The binder covered a patch of strands and loops on the TY-Chap N-terminal domain-containing protein from Actinomycetes. Every structure and binding outcome here came from computation, with nothing measured in an experiment.

Target sequence, possibly a single domain: MDWEHFITALAEELAKLPAGALVVISEPGEGKQSRYVQFAQSSGELVGYVVYNGFLDERVRATPRGEEAIMDAGWNPPRGPHDNWWQSLGWPATSKQYRDLARAIVIALRDGYGIDDISHWRYQAWNERSGEPIELRGLGLRPR

Starting minibinder, 72 residues: MSKEEKKEKLREAWEEIREAYYEIMDELRELADEVEDEEVKELIIELRFIVRQLYFEMSYMYSQAKQRIENL

Structure prediction before any mutation:
Amino acid sequence: MDWEHFITALAEELAKLPAGALVVISEPGEGKQSRYVQFAQSSGELVGYVVYNGFLDERVRATPRGEEAIMDAGWNPPRGPHDNWWQSLGWPATSKQYRDLARAIVIALRDGYGIDDISHWRYQAWNERSGEPIELRGLGLRPR
Amino acid sequence: MSKEEKKEKLREAWEEIREAYYEIMDELRELADEVEDEEVKELIIELRFIVRQLYFEMSYMYSQAKQRIENL
Repeated sequence: MDWEHFITALAEELAKLPAGALVVISEPGEGKQSRYVQFAQSSGELVGYVVYNGFLDERVRATPRGEEAIMDAGWNPPRGPHDNWWQSLGWPATSKQYRDLARAIVIALRDGYGIDDISHWRYQAWNERSGEPIELRGLGLRPR
Repeated sequence: MSKEEKKEKLREAWEEIREAYYEIMDELRELADEVEDEEVKELIIELRFIVRQLYFEMSYMYSQAKQRIENL
């Protein structure tokens, strides 16, 4: 699956998230070796997160050039209530806004972290209040 | 105990954890905003990161536990 297809798939899935949805998309592995992105859908906003170097082992960190690419894509460094790279959309958002956020995720992974293939990455999605799993059937990744 | 009673007790315990999480995160955010020392501020930000990641893990485990109870 190429990056443009993933952008479209992710944007469509993000647009469907109910209030309370939590999503983690991560590479195989555990601890500080595993890079990831996260989403949290509240009643008023959708917040996206990209893992920050301070929480990763050196071997998987973004280079300074990579961090520049992440910032240029609109990601804010940890400050206050958001502890990874973050950005948010008011909810509900437009289709363009969801697509722009999904593109920013791809820029962070591809250009920020130098990742060229996420086909082996897995997702976890569930509702924080009900505990019910959420299926991201169109995402093109397997659940964990 | 019935399946429904098990799910309800799990839900109640989870609700307490979830509410405490949001309260804790709000308090740490306010503290980080008020602190002027950059080293202390950075530690509070890191603490909030740890708590949020733990919350994601706990919330997921709640989801998994609920699913297993439903399949009994």

The binder's second helix lay across target strand residues L22, V24, Q38 and W126. It reached the target's P81–D83 loop on one side and its E128–P133 loop on the other, and the first helix also touched both loops. All mutations below were in the binder.

## Round 1: F56R

F56R caused a large predicted loss. In the second helix, F56 had rested on target L22, V24, Q38 and W126, whereas the arginine variant could not be docked reliably. A charge was probably a poor match for this mostly nonpolar patch. The starting sequence remained the working design.

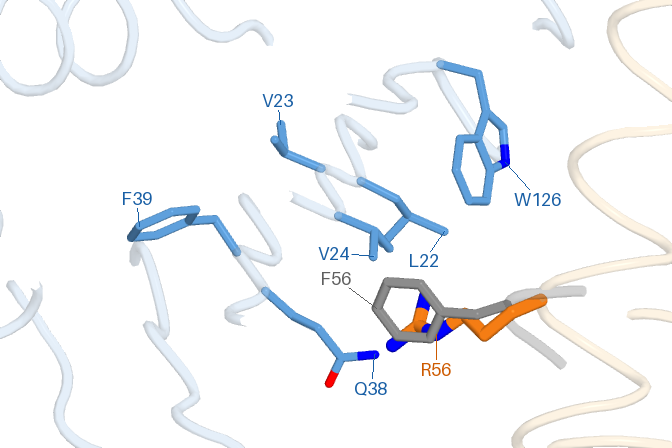
F56R near target L22, V24, Q38 and W126, with the old side chain gray, the new one orange and target residues blue, as in all close-ups. Only one of the repeated predictions is pictured each time, with dashes for its possible hydrogen bonds; the text goes by what most predictions agree on, which may be fewer bonds.

## Round 2: R52K/Y60W

R52K/Y60W outperformed the start in silico and became the working design. K52 gave up arginine's hydrogen bond to target Q38 but kept the salt bridge to D83 and the packing against target Y49. W60, like the tyrosine, lay on target Q124 and W126. Its broader ring may have covered them better, though the two mutations could not be credited separately.

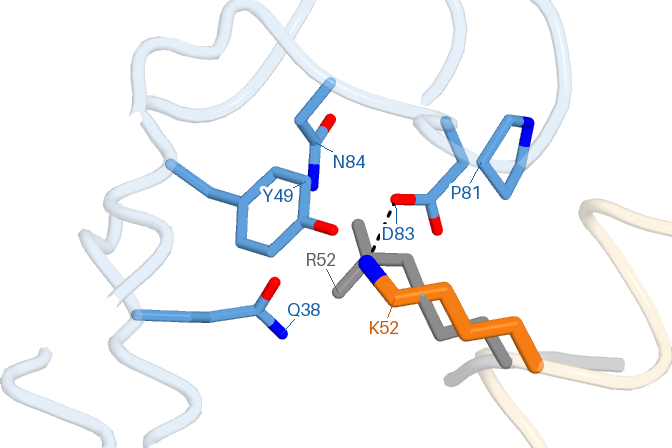
R52K beside target Q38, Y49 and D83.

## Round 3: Q53D

Q53D was predicted to be very harmful and was dropped. Binder Q53 had touched target F55 and hydrogen-bonded to D83. Aspartate lost both contacts and put a negative charge near that same acid, making repulsion a likely cause.

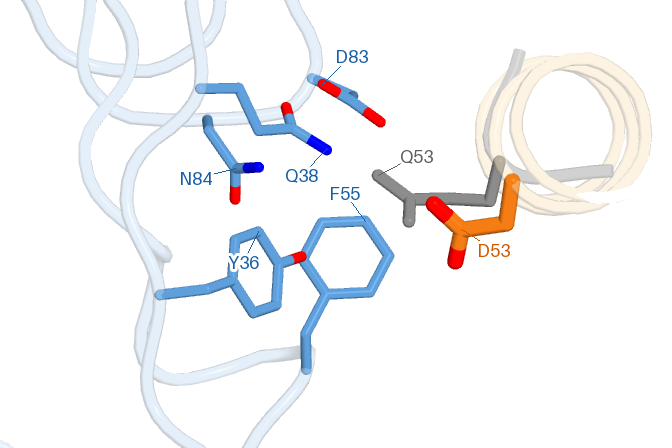
Q53D near target F55 and D83.

## Round 4: W60F/Q67R

With W60F/Q67R, the modelled interaction got much weaker, and the pair was discarded. W60 had covered target Q124 and W126, while Q67 had leaned on target P133. No trustworthy complex emerged, so the smaller ring and the added charge remained equally suspect.

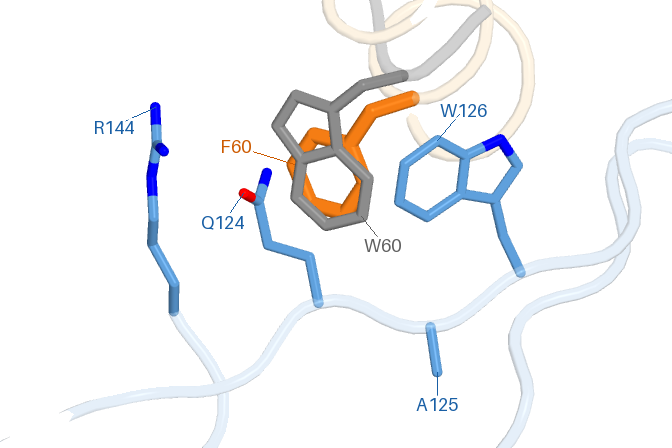
W60F beside target Q124 and W126.

## Round 5: F49Y/Q67R

F49Y/Q67R underperformed in silico and was not kept. Binder F49 had packed against target P78, H82 and D83; tyrosine kept D83 but traded the others for target F55. R67 only grazed target P133. Either change could have mattered, but a pose survived with R67, hinting that W60F had contributed to the previous loss.

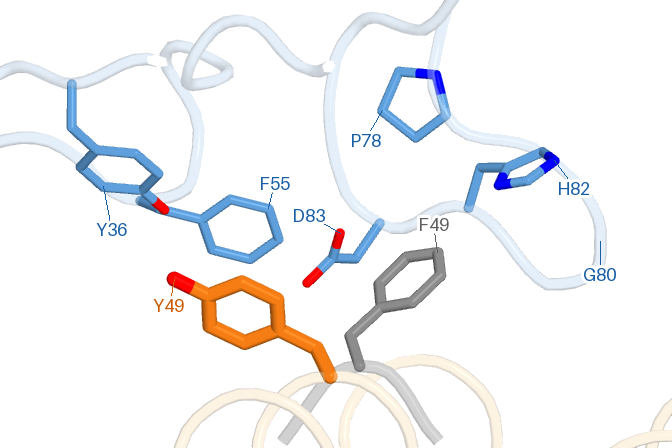
F49Y among target F55, P78, H82 and D83.

## Round 6: K52N

K52N brought a large predicted loss, so lysine stayed. K52 had lain against target Y49 and formed a salt bridge with D83. Short, neutral asparagine could supply neither that reach nor that charge, which may explain why its binding mode was left uncertain.

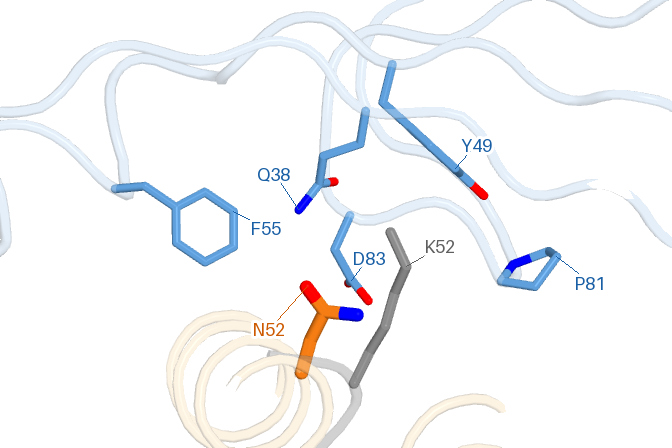
K52N near target Y49 and D83.

## Round 7: W60I

W60I was computed to be highly unfavorable and was rejected. Isoleucine still touched target W126 but no longer Q124, and binder F49 and K52 also shed contacts. A broad, flat ring apparently suited this strand surface better than a compact, branched side chain.

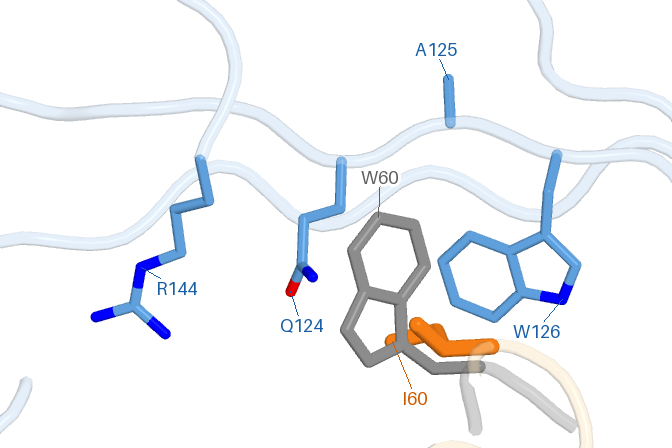
W60I beside target Q124 and W126.

## Round 8: S59Y

The modelled interaction weakened sharply with S59Y, and serine was retained. Binder S59 had nestled against target W126 and hydrogen-bonded to it. The variant had no dependable pose, plausibly because there was too little room for a tyrosine ring.

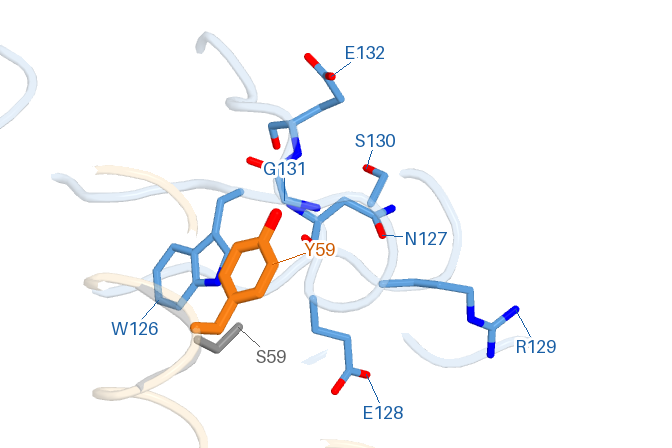
S59Y laid onto the earlier design's pose, near target W126, N127 and E128.

## Round 9: Y55H

Y55H underperformed by a wide margin in silico and was set aside. Binder Y55 had hydrogen-bonded to target E128, and without it the binder could not be placed with confidence. Histidine can also donate a hydrogen bond, but may have been too short to reach.

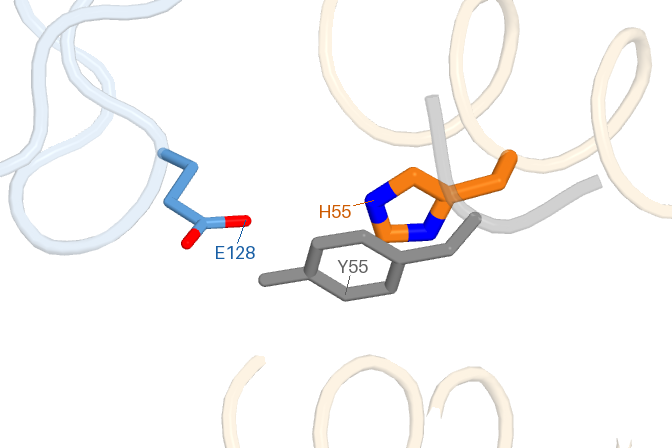
Y55H near target E128.

## Round 10: F49N

F49N was predicted to be harmful, so phenylalanine stayed. Asparagine gained a hydrogen bond to target D83 and touched target F55, but lost the ring's packing on P78 and H82. Binder Q53 also switched its hydrogen bond from target D83 to Q38. The new polar contact seemingly did not repay the lost packing.

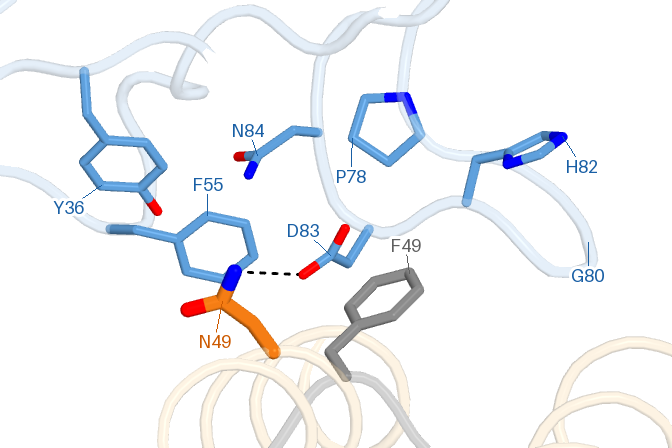
F49N among target F55, P78, H82 and D83.

## Round 11: S63P

S63P led to a steep predicted loss and was abandoned. Binder S63 had fitted against target W126 and G131, hydrogen-bonding to the G131 backbone. Proline has no hydroxyl and tends to distort helices, and either could account for the lack of a credible complex.

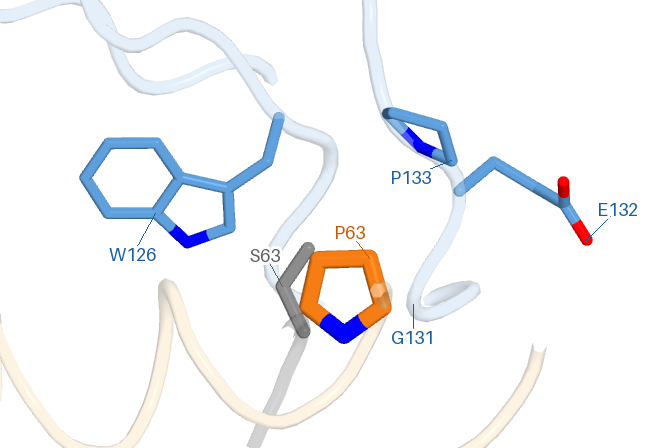
S63P beside target W126 and G131.

## Round 12: F56W

F56W gave a large predicted gain and entered the working design. Tryptophan kept phenylalanine's contacts with target L22, V24 and Q38 and extended to A40 and W126, probably filling the patch more completely. Nearby, binder K52 formed hydrogen bonds to target Y49 and the P81 backbone, while binder Q53 lost its bond to D83.

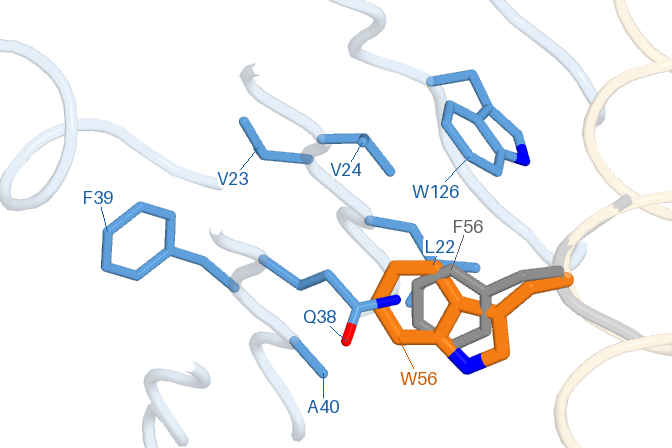
F56W against target L22, V24, Q38, A40 and W126.

## Round 13: K66H

K66H was predicted to be harmless but offered no advantage, so K66 remained. Lysine had formed a salt bridge with target E132 and a hydrogen bond to the S130 backbone. Histidine instead packed on G131 and E132 and hydrogen-bonded to the latter, apparently an even exchange.

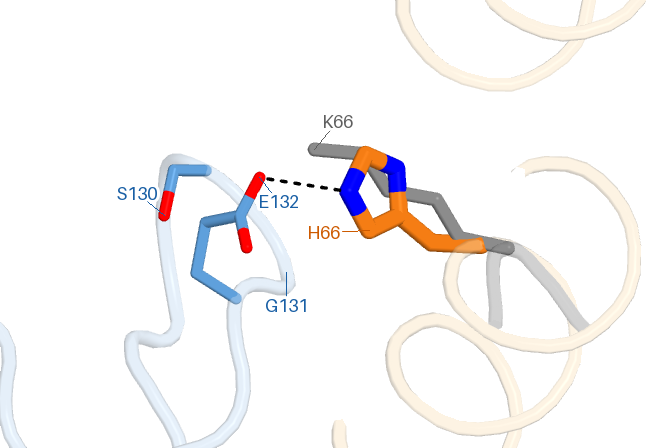
K66H beside target S130, G131 and E132.

## Round 14: K9V/Q53A

K9V/Q53A was computed to be neutral and was not adopted. Position 9, in the first helix, had no lasting target contact with either residue. Alanine at 53 gave up the contact with target F55 at no evident cost, suggesting that Q53D had suffered more from its charge than from losing glutamine.

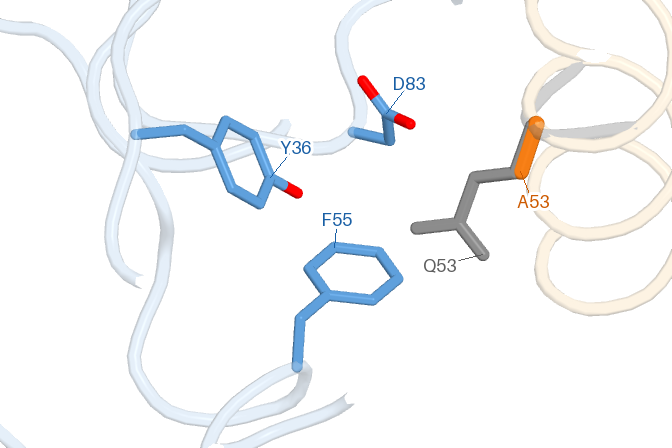
Q53A near target F55 and D83.

## Round 15: K52L/K66E

K52L/K66E made the modelled interaction far weaker, and both lysines stayed. L52 packed on target F55 and D83 but lost lysine's salt bridge and hydrogen bonds. E66 merely brushed target S130 and G131, with no salt bridge to E132. Removing positive charge opposite these acids was a likely cause, though each mutation's share was unknown.

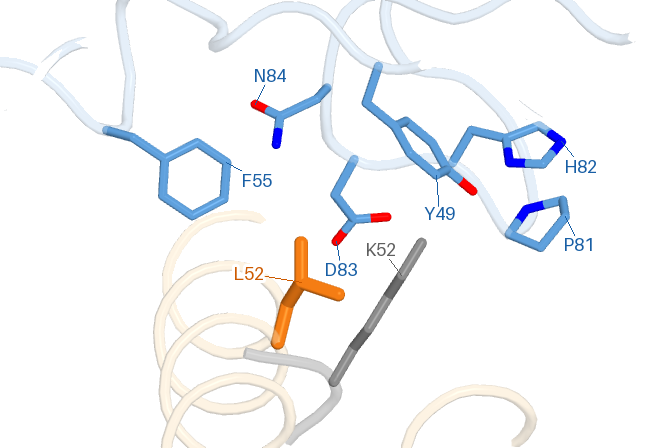
K52L among target Y49, F55, P81 and D83.

## Round 16: Y22H

Y22H performed about as well as the working design in silico and was not carried forward. This first-helix tyrosine had hydrogen-bonded to target E128, while histidine made no persistent contact. That bond thus seemed more dispensable than the one from binder Y55 to the same glutamate.

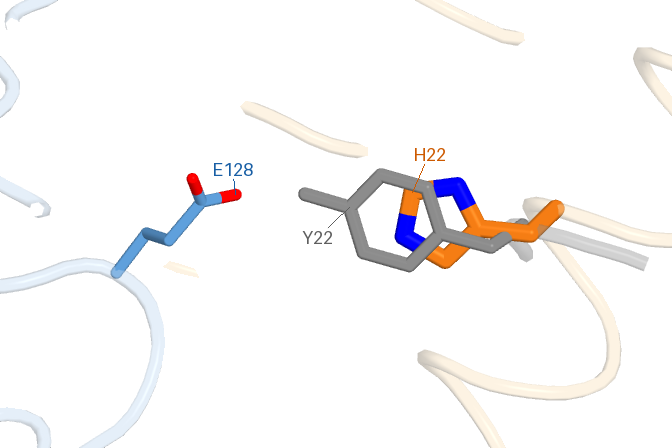
Y22H near target E128.

## Round 17: Y55D/S63D

Y55D/S63D was predicted to be severely harmful and was discarded. Binder Y55 had engaged target E128, and binder S63 had sat against target W126 and G131. No reliable pose remained. Both mutations replaced a hydroxyl with a negative charge beside an acidic loop, so either could have been responsible.

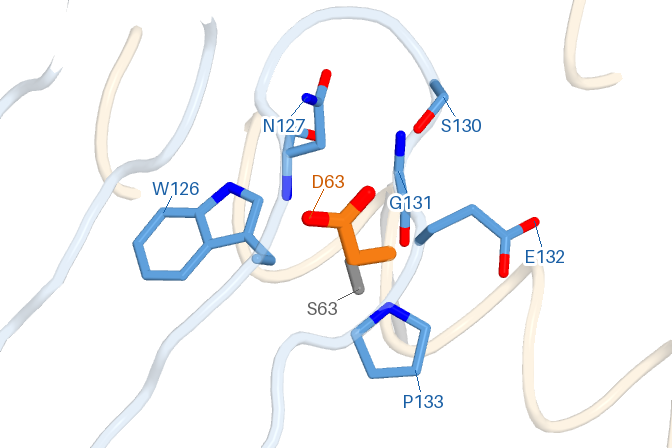
S63D laid onto the earlier design's pose, near target W126, G131 and E132.

## Round 18: K52R

K52R left the modelled interaction essentially unchanged, and K52 was kept. Arginine regained its hydrogen bond to target Q38 but lost lysine's bonds to target Y49 and P81. Binder R48 took over the salt bridge to D83, perhaps compensating. The tie hinted that Y60W had driven the gain in round 2, although the background had since changed.

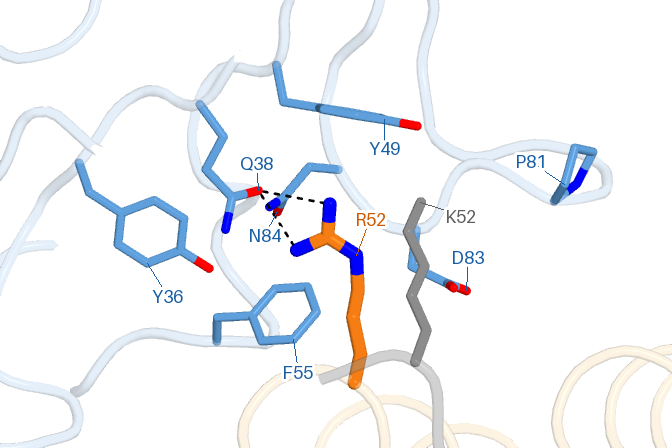
K52R among target Q38, Y49, P81 and D83.

## Round 19: R18Y

R18Y was computed to be favorable and joined the working design. In the first helix, R18 had lain against target R129, pairing like charges. Tyrosine packed on both E128 and R129, while binder E15 gained a salt bridge to R129 and binder W14 a hydrogen bond to its backbone. Relieving the repulsion probably let this helix settle against the loop.

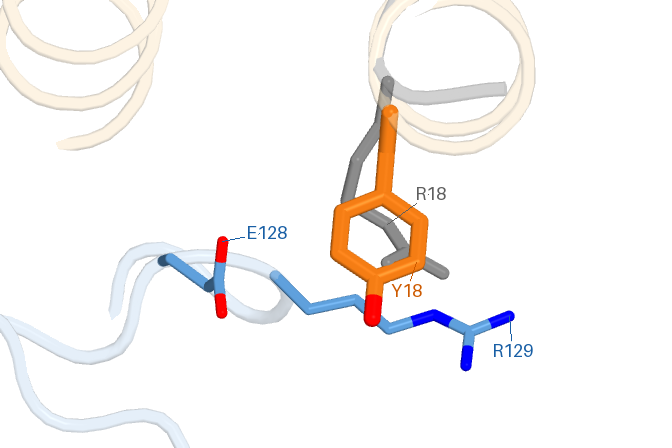
R18Y beside target E128 and R129.

## What the predictions favored

The best design carried R18Y/R52K/F56W/Y60W. It had a confidently modelled interface and far outperformed the start in silico.

Final sequence: MSKEEKKEKLREAWEEIYEAYYEIMDELRELADEVEDEEVKELIIELRFIVKQLYWEMSWMYSQAKQRIENL

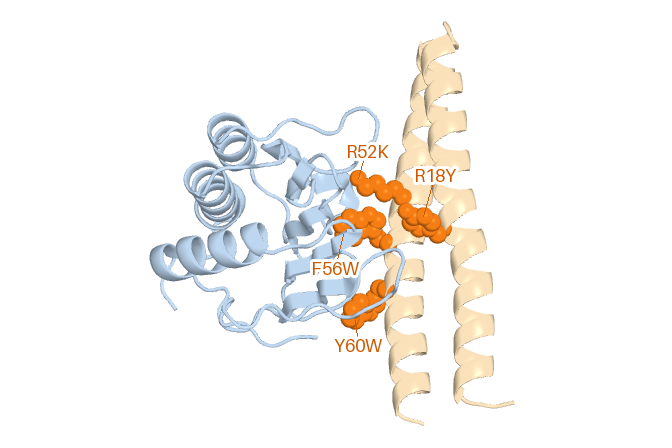
The final complex, with the target pale blue, the binder pale orange and side chains that differ from the start shown as orange spheres.

On the target's strands, the predictions favored large aromatic side chains: tryptophan at binder position 56 over L22, V24, Q38 and A40, and tryptophan at 60 over Q124 and W126. Arginine at 56 and isoleucine at 60 were strongly disfavored. Binder positions 59 and 63, close against target W126, suited small, hydrogen-bonding serines rather than a bulky ring at 59 or proline at 63.

Around target D83, the models preferred a long, positive side chain at binder position 52, phenylalanine at 49 and no acid at 53. Along the target's E128–P133 loop, they favored tyrosine at binder position 55 to bond with E128, tyrosine rather than arginine at 18 beside R129, and lysine or histidine at 66 opposite E132. Binder positions 22 and 53 tolerated some substitution, but every variant that added an acid facing either loop was predicted to bind much more weakly.